# Designing a minibinder against a polymerase beta nucleotidyltransferase domain

The target was a polymerase beta nucleotidyltransferase domain-containing protein from Campylobacterales.

Target sequence: MKLIPTKNQAIINILQEYFRNQSFTFVLLFGSYANGTQSEMSDIDIGLFFSEEVDYMELGYHTAKLSSLLDKKVDLISLNDLYKKDPLIAFEILDNHQCLVCNNQEKYIRFKTVTQLAYLDNKPLIELNRANLLKRIEQKNTIGKRNYVREN

Starting minibinder: SAEIRRFIEKANAAIAGYTERIRQVEEAGNAGSERARRKRKRLERNLQSTVDELKELLEKLAQ

This is the structural model for those sequences.
């Protein structure tokens, strides 16, 4: 079951309505707004999977429009080939996100699968993250005391 | 044409938006952090891509 922090629900609803009227294959909320750890200074982090070629002009247009609409700092990134361009962000999203809109479940599953395979291919980083996994187990024992923050 | 005008207006909005976001990232209290540096570089790449696309259109219109 998806747990949406209540203080973010109004923003999430606005984002869902905004992107429902767009032609993206799927749209993911990630970062602090996805896990409820945002502060007043936090950006709203959103990933867009383009159905056609990535259009960075369109990405910038939506960034500007949403920043104005929400009166907040908004950062939009393209999810297409994200594991090649920004693998650390891709792995962060794989670990924690909320799907705002999904117009093609197969492509969304494929995105996650491809990202997971890329994660496994980075085995030196996997070894470093083994200590972090043990930390996650310890963190799980303290769940309910405070928000989690996973940032690069 | 109206389509070309809309394209240029969208490009200019995107360029203005990226420029403002880069300025905000540089002025933030955590501007020296690795996360902020990576965000600034991503915004700069996206800005450059937008500028390149606009230049390509303008170049075609001059021919």
């Amino acid at each position: 079951m998806k747990l949406i922090p209540t203080k973010n629900q109004a923003i999430i609803n606005i984002l869902q309505e905004y992107f429902r009227n767009q032609s993206f294959t799927f749209v993911l909320l990630f970062g602090s707004y996805a896990n409820g750890t945002q502060s007043e200074m936090s950006d709203i982090d959103i990933g867009l999977f383009f159905s056609e070629e990535v259009d960075y002009m369109e990405l910038g247009y939506h960034t500007a429009k949403l920043s104005s609409l929400l009166d907040k700092k908004v950062d939009l990134i393209s999810l297409n080939d994200l594991y090649k361009k920004d693998p650390l962000i891709a792995f962060e999203i794989l670990d924690n996100h909320q799907c705002l809109v999904c117009n093609n479940q197969e492509k969304y599953i494929r995105f996650k699968t491809v990202t997971q395979l890329a994660y496994l291919d980075n085995k030196p980083l996997i070894e470093l993250n083994r200590a972090n996994l043990l930390k996650r187990i310890e963190q799980k024992n303290t769940i309910g005391k405070r928000n989690y923050v996973r940032e690069n | 044409s109206a389509e070309i005008r809309r394209f240029i207006e969208k490009a200019n909005a995107a360029i203005a938006g990226y420029t403002e976001r880069i300025r905000q990232v540089e002025e933030a209290g955590n501007a020296g952090s690795e996360r902020a540096r990576r965000k600034r570089k991503r915004l700069e790449r996206n800005l450059q891509s937008t500028v390149d696309e606009l230049k390509e259109l303008l170049e075609k219109l001059a021919q």

Every structure described here, like every gain, loss or tie in binding, was computed rather than measured.

## Around the target's M57 and E58

Round 1 made the change K10E in the binder's first helix, and the variant came out behind the starting design in the prediction. K10 had formed a salt bridge with the target's E58 and rested against its Y61. With glutamate there, the binder could not be placed reliably on the target. The reversal probably turned an attraction to E58 into a repulsion.

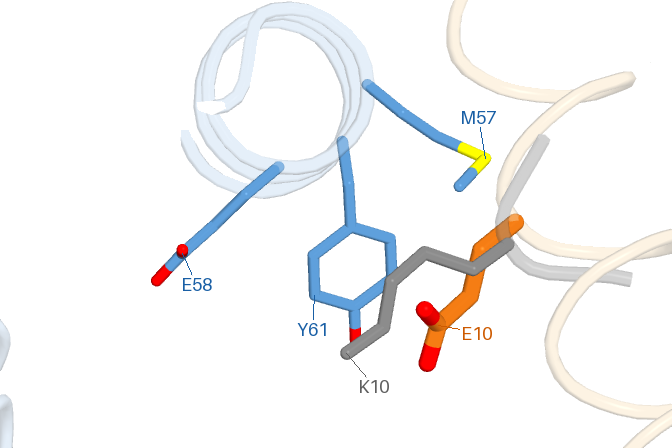
K10E beside the target's M57, E58 and Y61, with the old side chain in gray, the new one in orange and target residues in blue. In every panel, a dashed line is a polar contact in that particular model; the text goes by what most predictions agree on, which may be fewer bonds.

Round 2 tried T50I in the second helix, and predicted affinity was lower. The binder's T50 had lain against the target's M57, whereas the variant had no dependable binding arrangement. Isoleucine might seem a natural partner for methionine, but it is larger than threonine and lacks the hydroxyl, and either difference could have mattered.

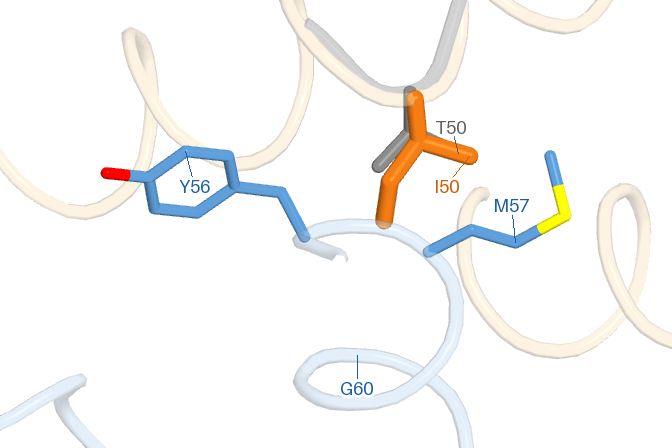
T50I laid onto the earlier design's pose, with the target's Y56, M57 and G60.

In round 3, F7K in the first helix was predicted to bind better, and this variant became the incumbent, the design on which further changes were made. Both phenylalanine and lysine leaned on the target's M57, so the contacts alone did not explain the gain. Lysine may have kept a nonpolar contact through its long carbon chain while adding a charge suited to the acidic residues around M57.

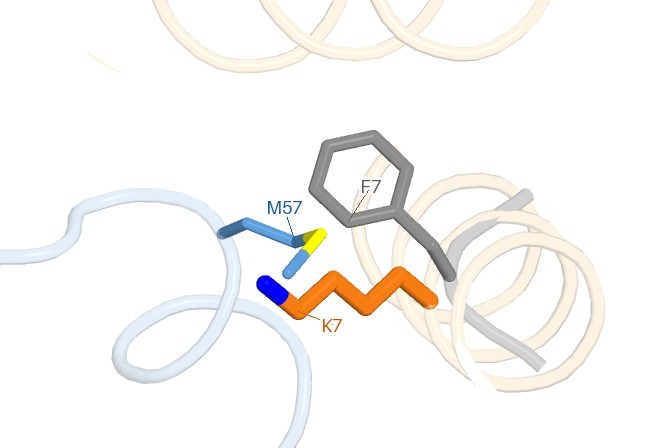
F7K next to the target's M57.

Round 4 changed the same position with K7Q, which fell behind the new incumbent in the prediction. Glutamine still met the target's M57, as lysine had. Since neutral phenylalanine and neutral glutamine both made that contact and both fared worse, positive charge was a plausible source of lysine's advantage.

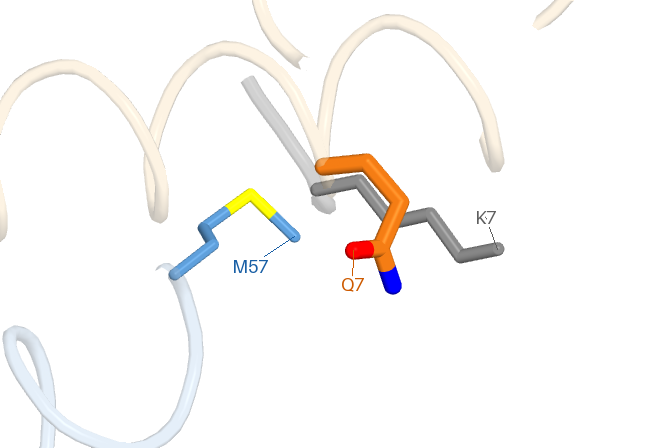
K7Q with M57 of the target.

Round 5 introduced K7E, and the variant was predicted to bind worse. Where lysine had given a defined contact with the target's M57, glutamate left the binder's placement uncertain. This fitted a preference for positive charge at binder position 7, and lysine stayed.

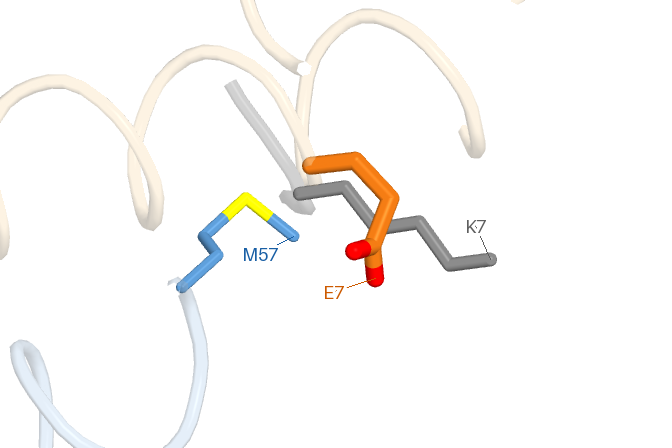
K7E and the target's M57.

## The target's D43, D75 and K73

Round 6 made R21K in the first helix, and predicted affinity was far lower. In the incumbent, the binder's R21 formed salt bridges with the target's D43 and D75, but with lysine no convincing complex emerged. Keeping the charge was evidently not enough. Arginine reaches farther and spreads its hydrogen-bond donors over a flat guanidinium group, which may have been necessary to engage these aspartates.

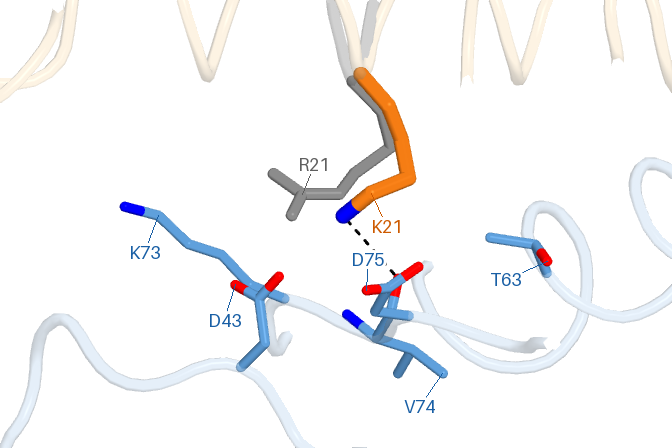
R21K among the target's D43, T63, K73, V74 and D75.

With K39Y in the second helix, round 7 came out far behind in the prediction. The binder's K39 had also paired with the target's D43 and D75, lying directly against the latter. The tyrosine variant could not be positioned with any certainty. A bulky, neutral ring cannot form salt bridges, and it probably left these acidic residues short of a partner.

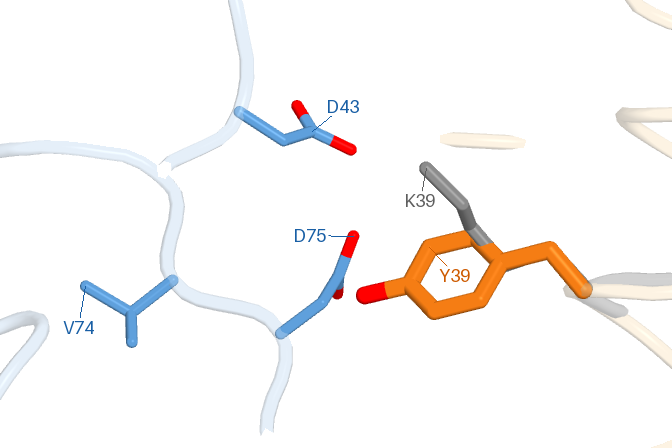
K39Y laid onto the earlier design's pose, near the target's D43, V74 and D75.

Round 8 tested Q24G in the first helix and gave a design predicted to bind worse. The binder's Q24 had rested on the target's K73, while glycine kept no lasting contact. A salt bridge appeared elsewhere, between the binder's R42 and the target's D75, without making up the difference. The cost may have come from the lost contact, from glycine's tendency to destabilize helices, or from both.

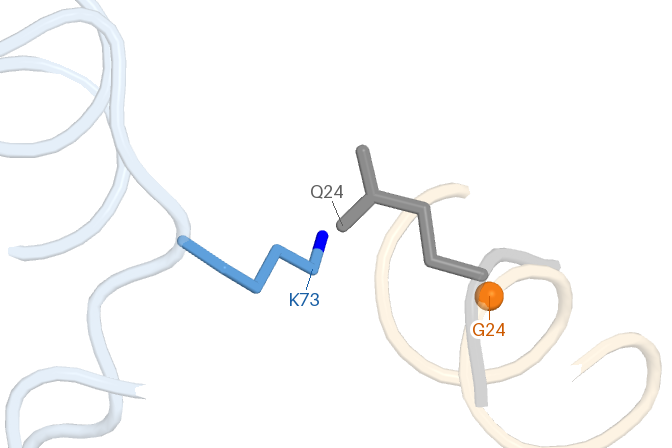
Q24G beside the target's K73.

## Near the target's D55, and the middle of the binder's first helix

Round 9 brought E53K to the second helix. Predicted affinity was far higher, and the change joined F7K in the incumbent. The binder's E53 had sat close to the target's D55, putting like charges together. Lysine only grazed the target's M57 and formed no salt bridge with D55, so the benefit most likely came from relieving a repulsion.

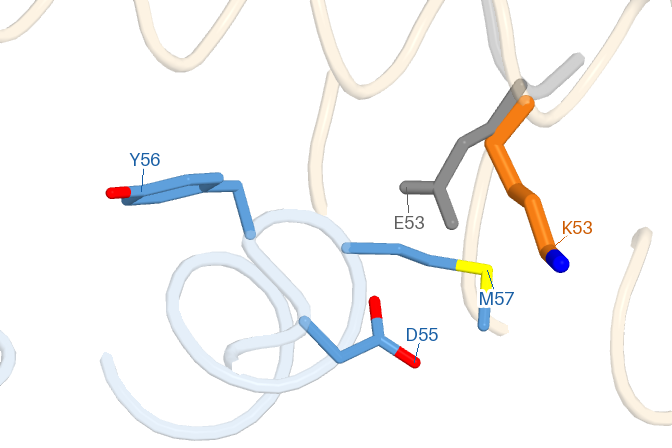
E53K with the target's D55, Y56 and M57.

In round 10, E20R in the first helix was predicted to bind far worse. The binder's E20 had made no persistent contact with the target, yet the arginine variant had no trustworthy placement. The contacts did not account for this. Glutamate may have supported the binder's own fold, and adding positive charge was evidently no general recipe.

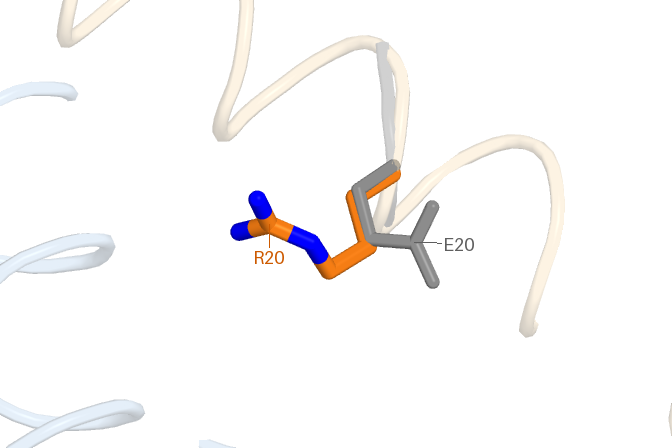
E20R, with no target residue close enough to be drawn.

Round 11 made G17A in the same helix, and it came out ahead in the prediction and was carried forward. Glycine had only brushed the target's A64, whereas alanine settled against both T63 and A64 of the target. Its methyl group probably filled a small gap. Alanine also favors helix formation more than glycine does, which may have helped.

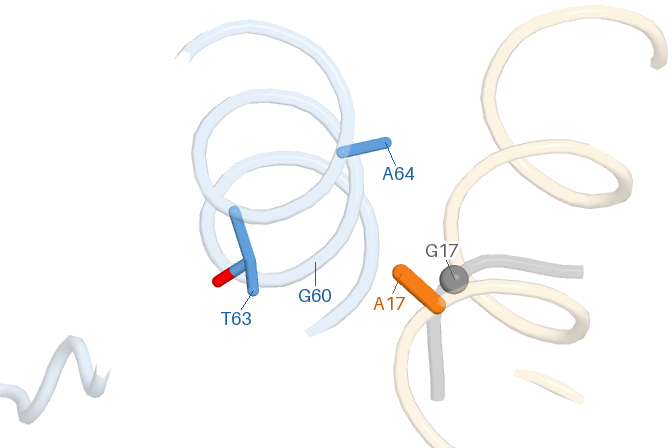
G17A facing the target's G60, T63 and A64.

## Along the binder's second helix

Round 12 tried R42Q, and predicted affinity was lower than the incumbent's. Arginine and glutamine both lay against the target's I77, so no lost contact explained the drop. The target's acidic D75 and D86 were in the neighborhood, and arginine may have been attracted to them even without a steady salt bridge.

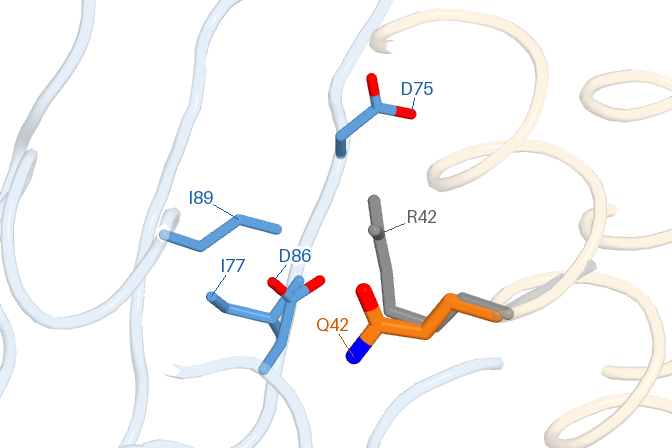
R42Q among the target's D75, I77, D86 and I89.

T50L, in round 13, finished far behind in the prediction. In this incumbent, the binder's T50 formed a hydrogen bond to the backbone of the target's Y56 as well as touching its M57. With leucine, the modelled complex became unreliable. Leucine and the earlier isoleucine both added bulk and removed the hydroxyl, suggesting that this site suited a small side chain able to hydrogen bond.

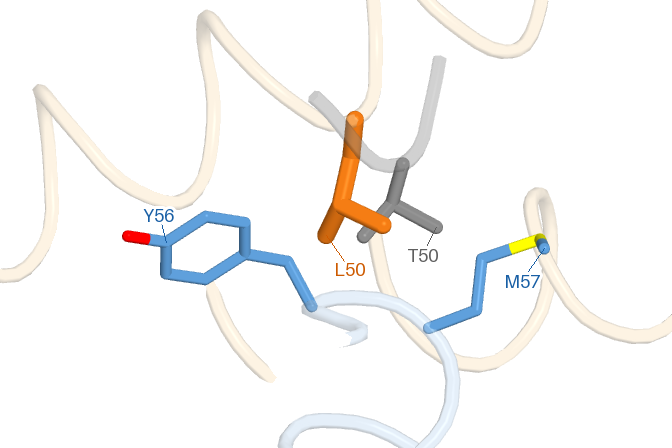
T50L beside the target's Y56 and M57.

Round 14 introduced N46D, which was predicted to bind worse. Aspartate sat against the target's Y56 just as asparagine had, so the contacts gave no reason for the loss. The two side chains are almost the same shape, which pointed to the new negative charge, perhaps because a carboxylate is costly to shield from water against an aromatic ring.

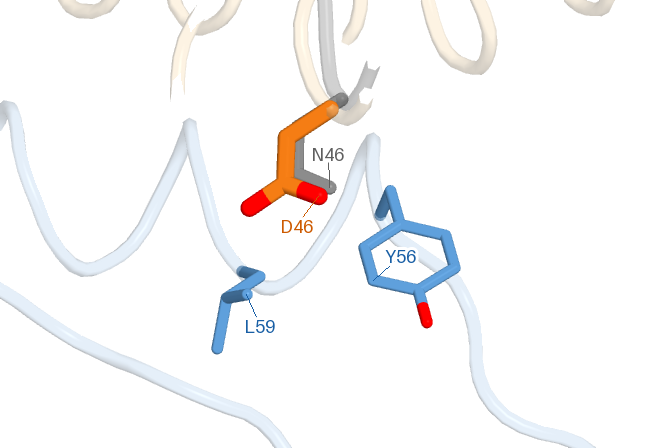
N46D near the target's Y56 and L59.

Round 15 placed K60E near the binder's C-terminus. Predicted affinity was about the same, and the incumbent stood. Neither lysine nor glutamate held a steady contact with the target, so this charge probably lay too far from the interface to matter.

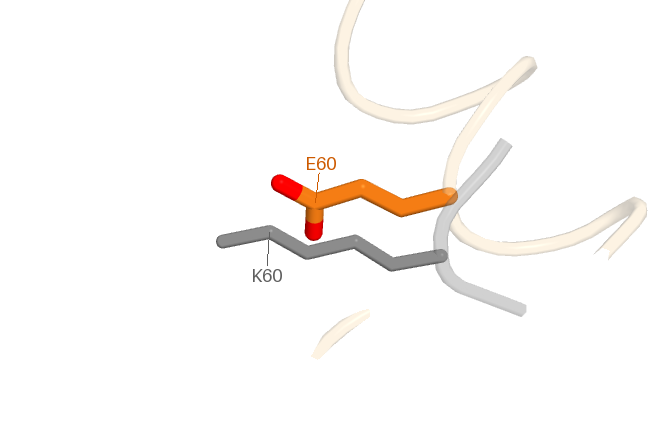
K60E, with no target residue near enough to show.

In round 16, R38L came out about level in the prediction and was not kept. The binder's R38 had made only glancing contact with the target's L88, and leucine made none that lasted. Meanwhile, the binder's R45 gained a salt bridge with the target's D86. Either R38 contributed little, or the new pairing offset its loss.

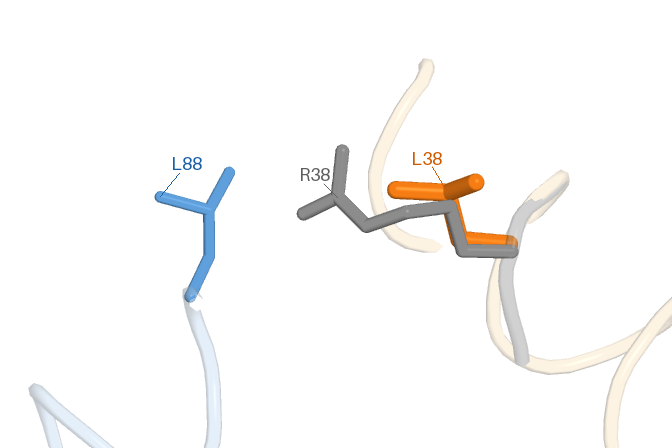
R38L with the target's L88.

Round 17 made K53I, predicted to bind about as well as the incumbent, so lysine remained. Isoleucine sat more fully against the target's M57 than lysine had, with no evident benefit. That a neutral residue could match lysine supported the reading that removing the binder's E53 had been the important part of round 9.

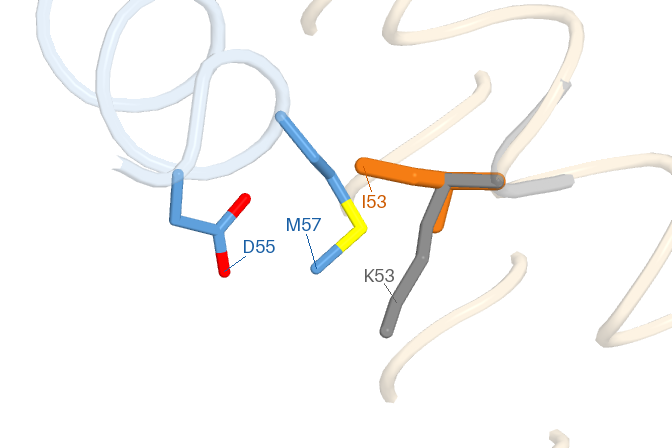
K53I near the target's D55 and M57.

Round 18 tested R35K, which left predicted affinity essentially unchanged and was not adopted. The binder's R35 had formed a salt bridge with the target's E92, while lysine found no regular partner. That bridge apparently added little, as is often true of ion pairs exposed to water. The same substitution had been very costly at binder position 21, so its effect depended on the site.

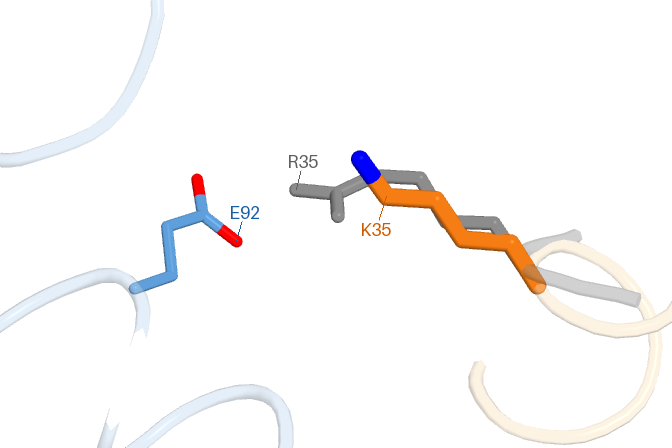
R35K and the target's E92.

With N46G, round 19 roughly tied in the prediction, and the incumbent was retained. Glycine only skimmed the target's Y56, where asparagine had made fuller contact, and the binder's T50 lost its hydrogen bond to the Y56 backbone. The contacts did not explain why this was tolerated. The tie suggested that N46D had suffered from its charge, and that bulk may have mattered more than the missing hydrogen bond in T50I and T50L.

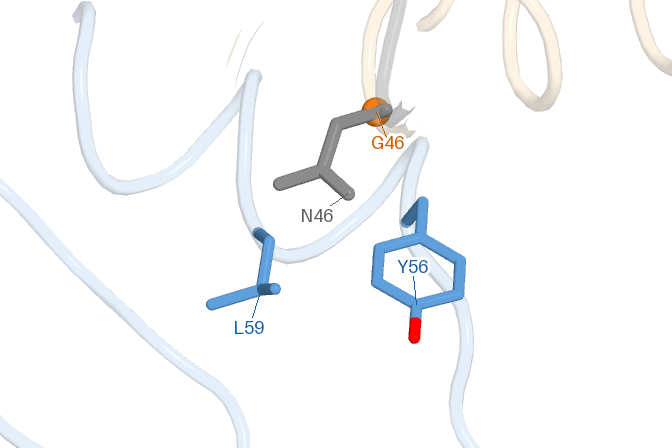
N46G beside the target's Y56 and L59.

## The interface as a whole

The best design was the incumbent from round 11, carrying F7K+G17A+E53K. It was predicted to bind far better than the starting design, and its interface was modelled with confidence.

Final minibinder: SAEIRRKIEKANAAIAAYTERIRQVEEAGNAGSERARRKRKRLERNLQSTVDKLKELLEKLAQ

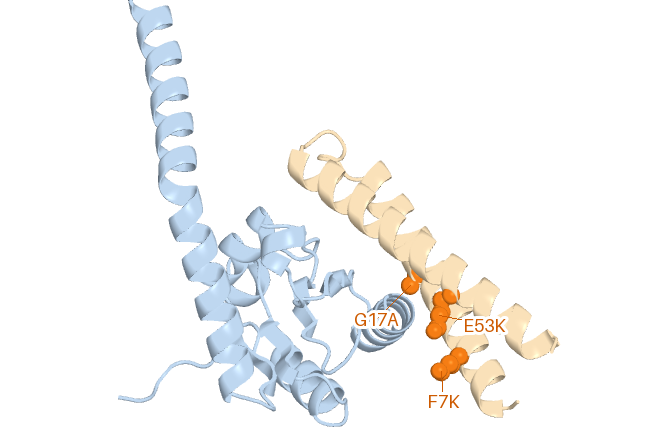
The final complex, with the target in pale blue, the binder in pale orange and the side chains that differ from the start as orange spheres.

The predictions favored a binder that met the target's acidic residues with well-placed positive charges. The clearest cases were arginine at binder position 21 and lysine at 39, facing the target's D43 and D75, followed by lysine at 10 opposite the target's E58. Lysine at binder position 7 and arginine at 42 also outperformed the alternatives tried. At binder position 53, near the target's D55, either lysine or isoleucine served, and the point appeared to be avoiding an acid.

Along the target helix from Y56 to A64, the predictions favored a close fit from small side chains: alanine at binder position 17 and threonine at 50. The binder's A11, A14, Y18 and S49 also lined this surface, with Y18 hydrogen bonding to the target's backbone at Y56 and G60, but none of them was varied. Binder positions 35, 38 and 60 each tolerated the one substitution tried, and 46 tolerated glycine.

The choices to avoid, as far as the predictions went, were acidic residues at binder positions 7, 10, 46 and 53, larger hydrophobic residues at 50, glycine at 24, tyrosine at 39, and even lysine in place of arginine at 21. They also favored keeping glutamate over arginine at binder position 20, although that glutamate had no steady contact with the target.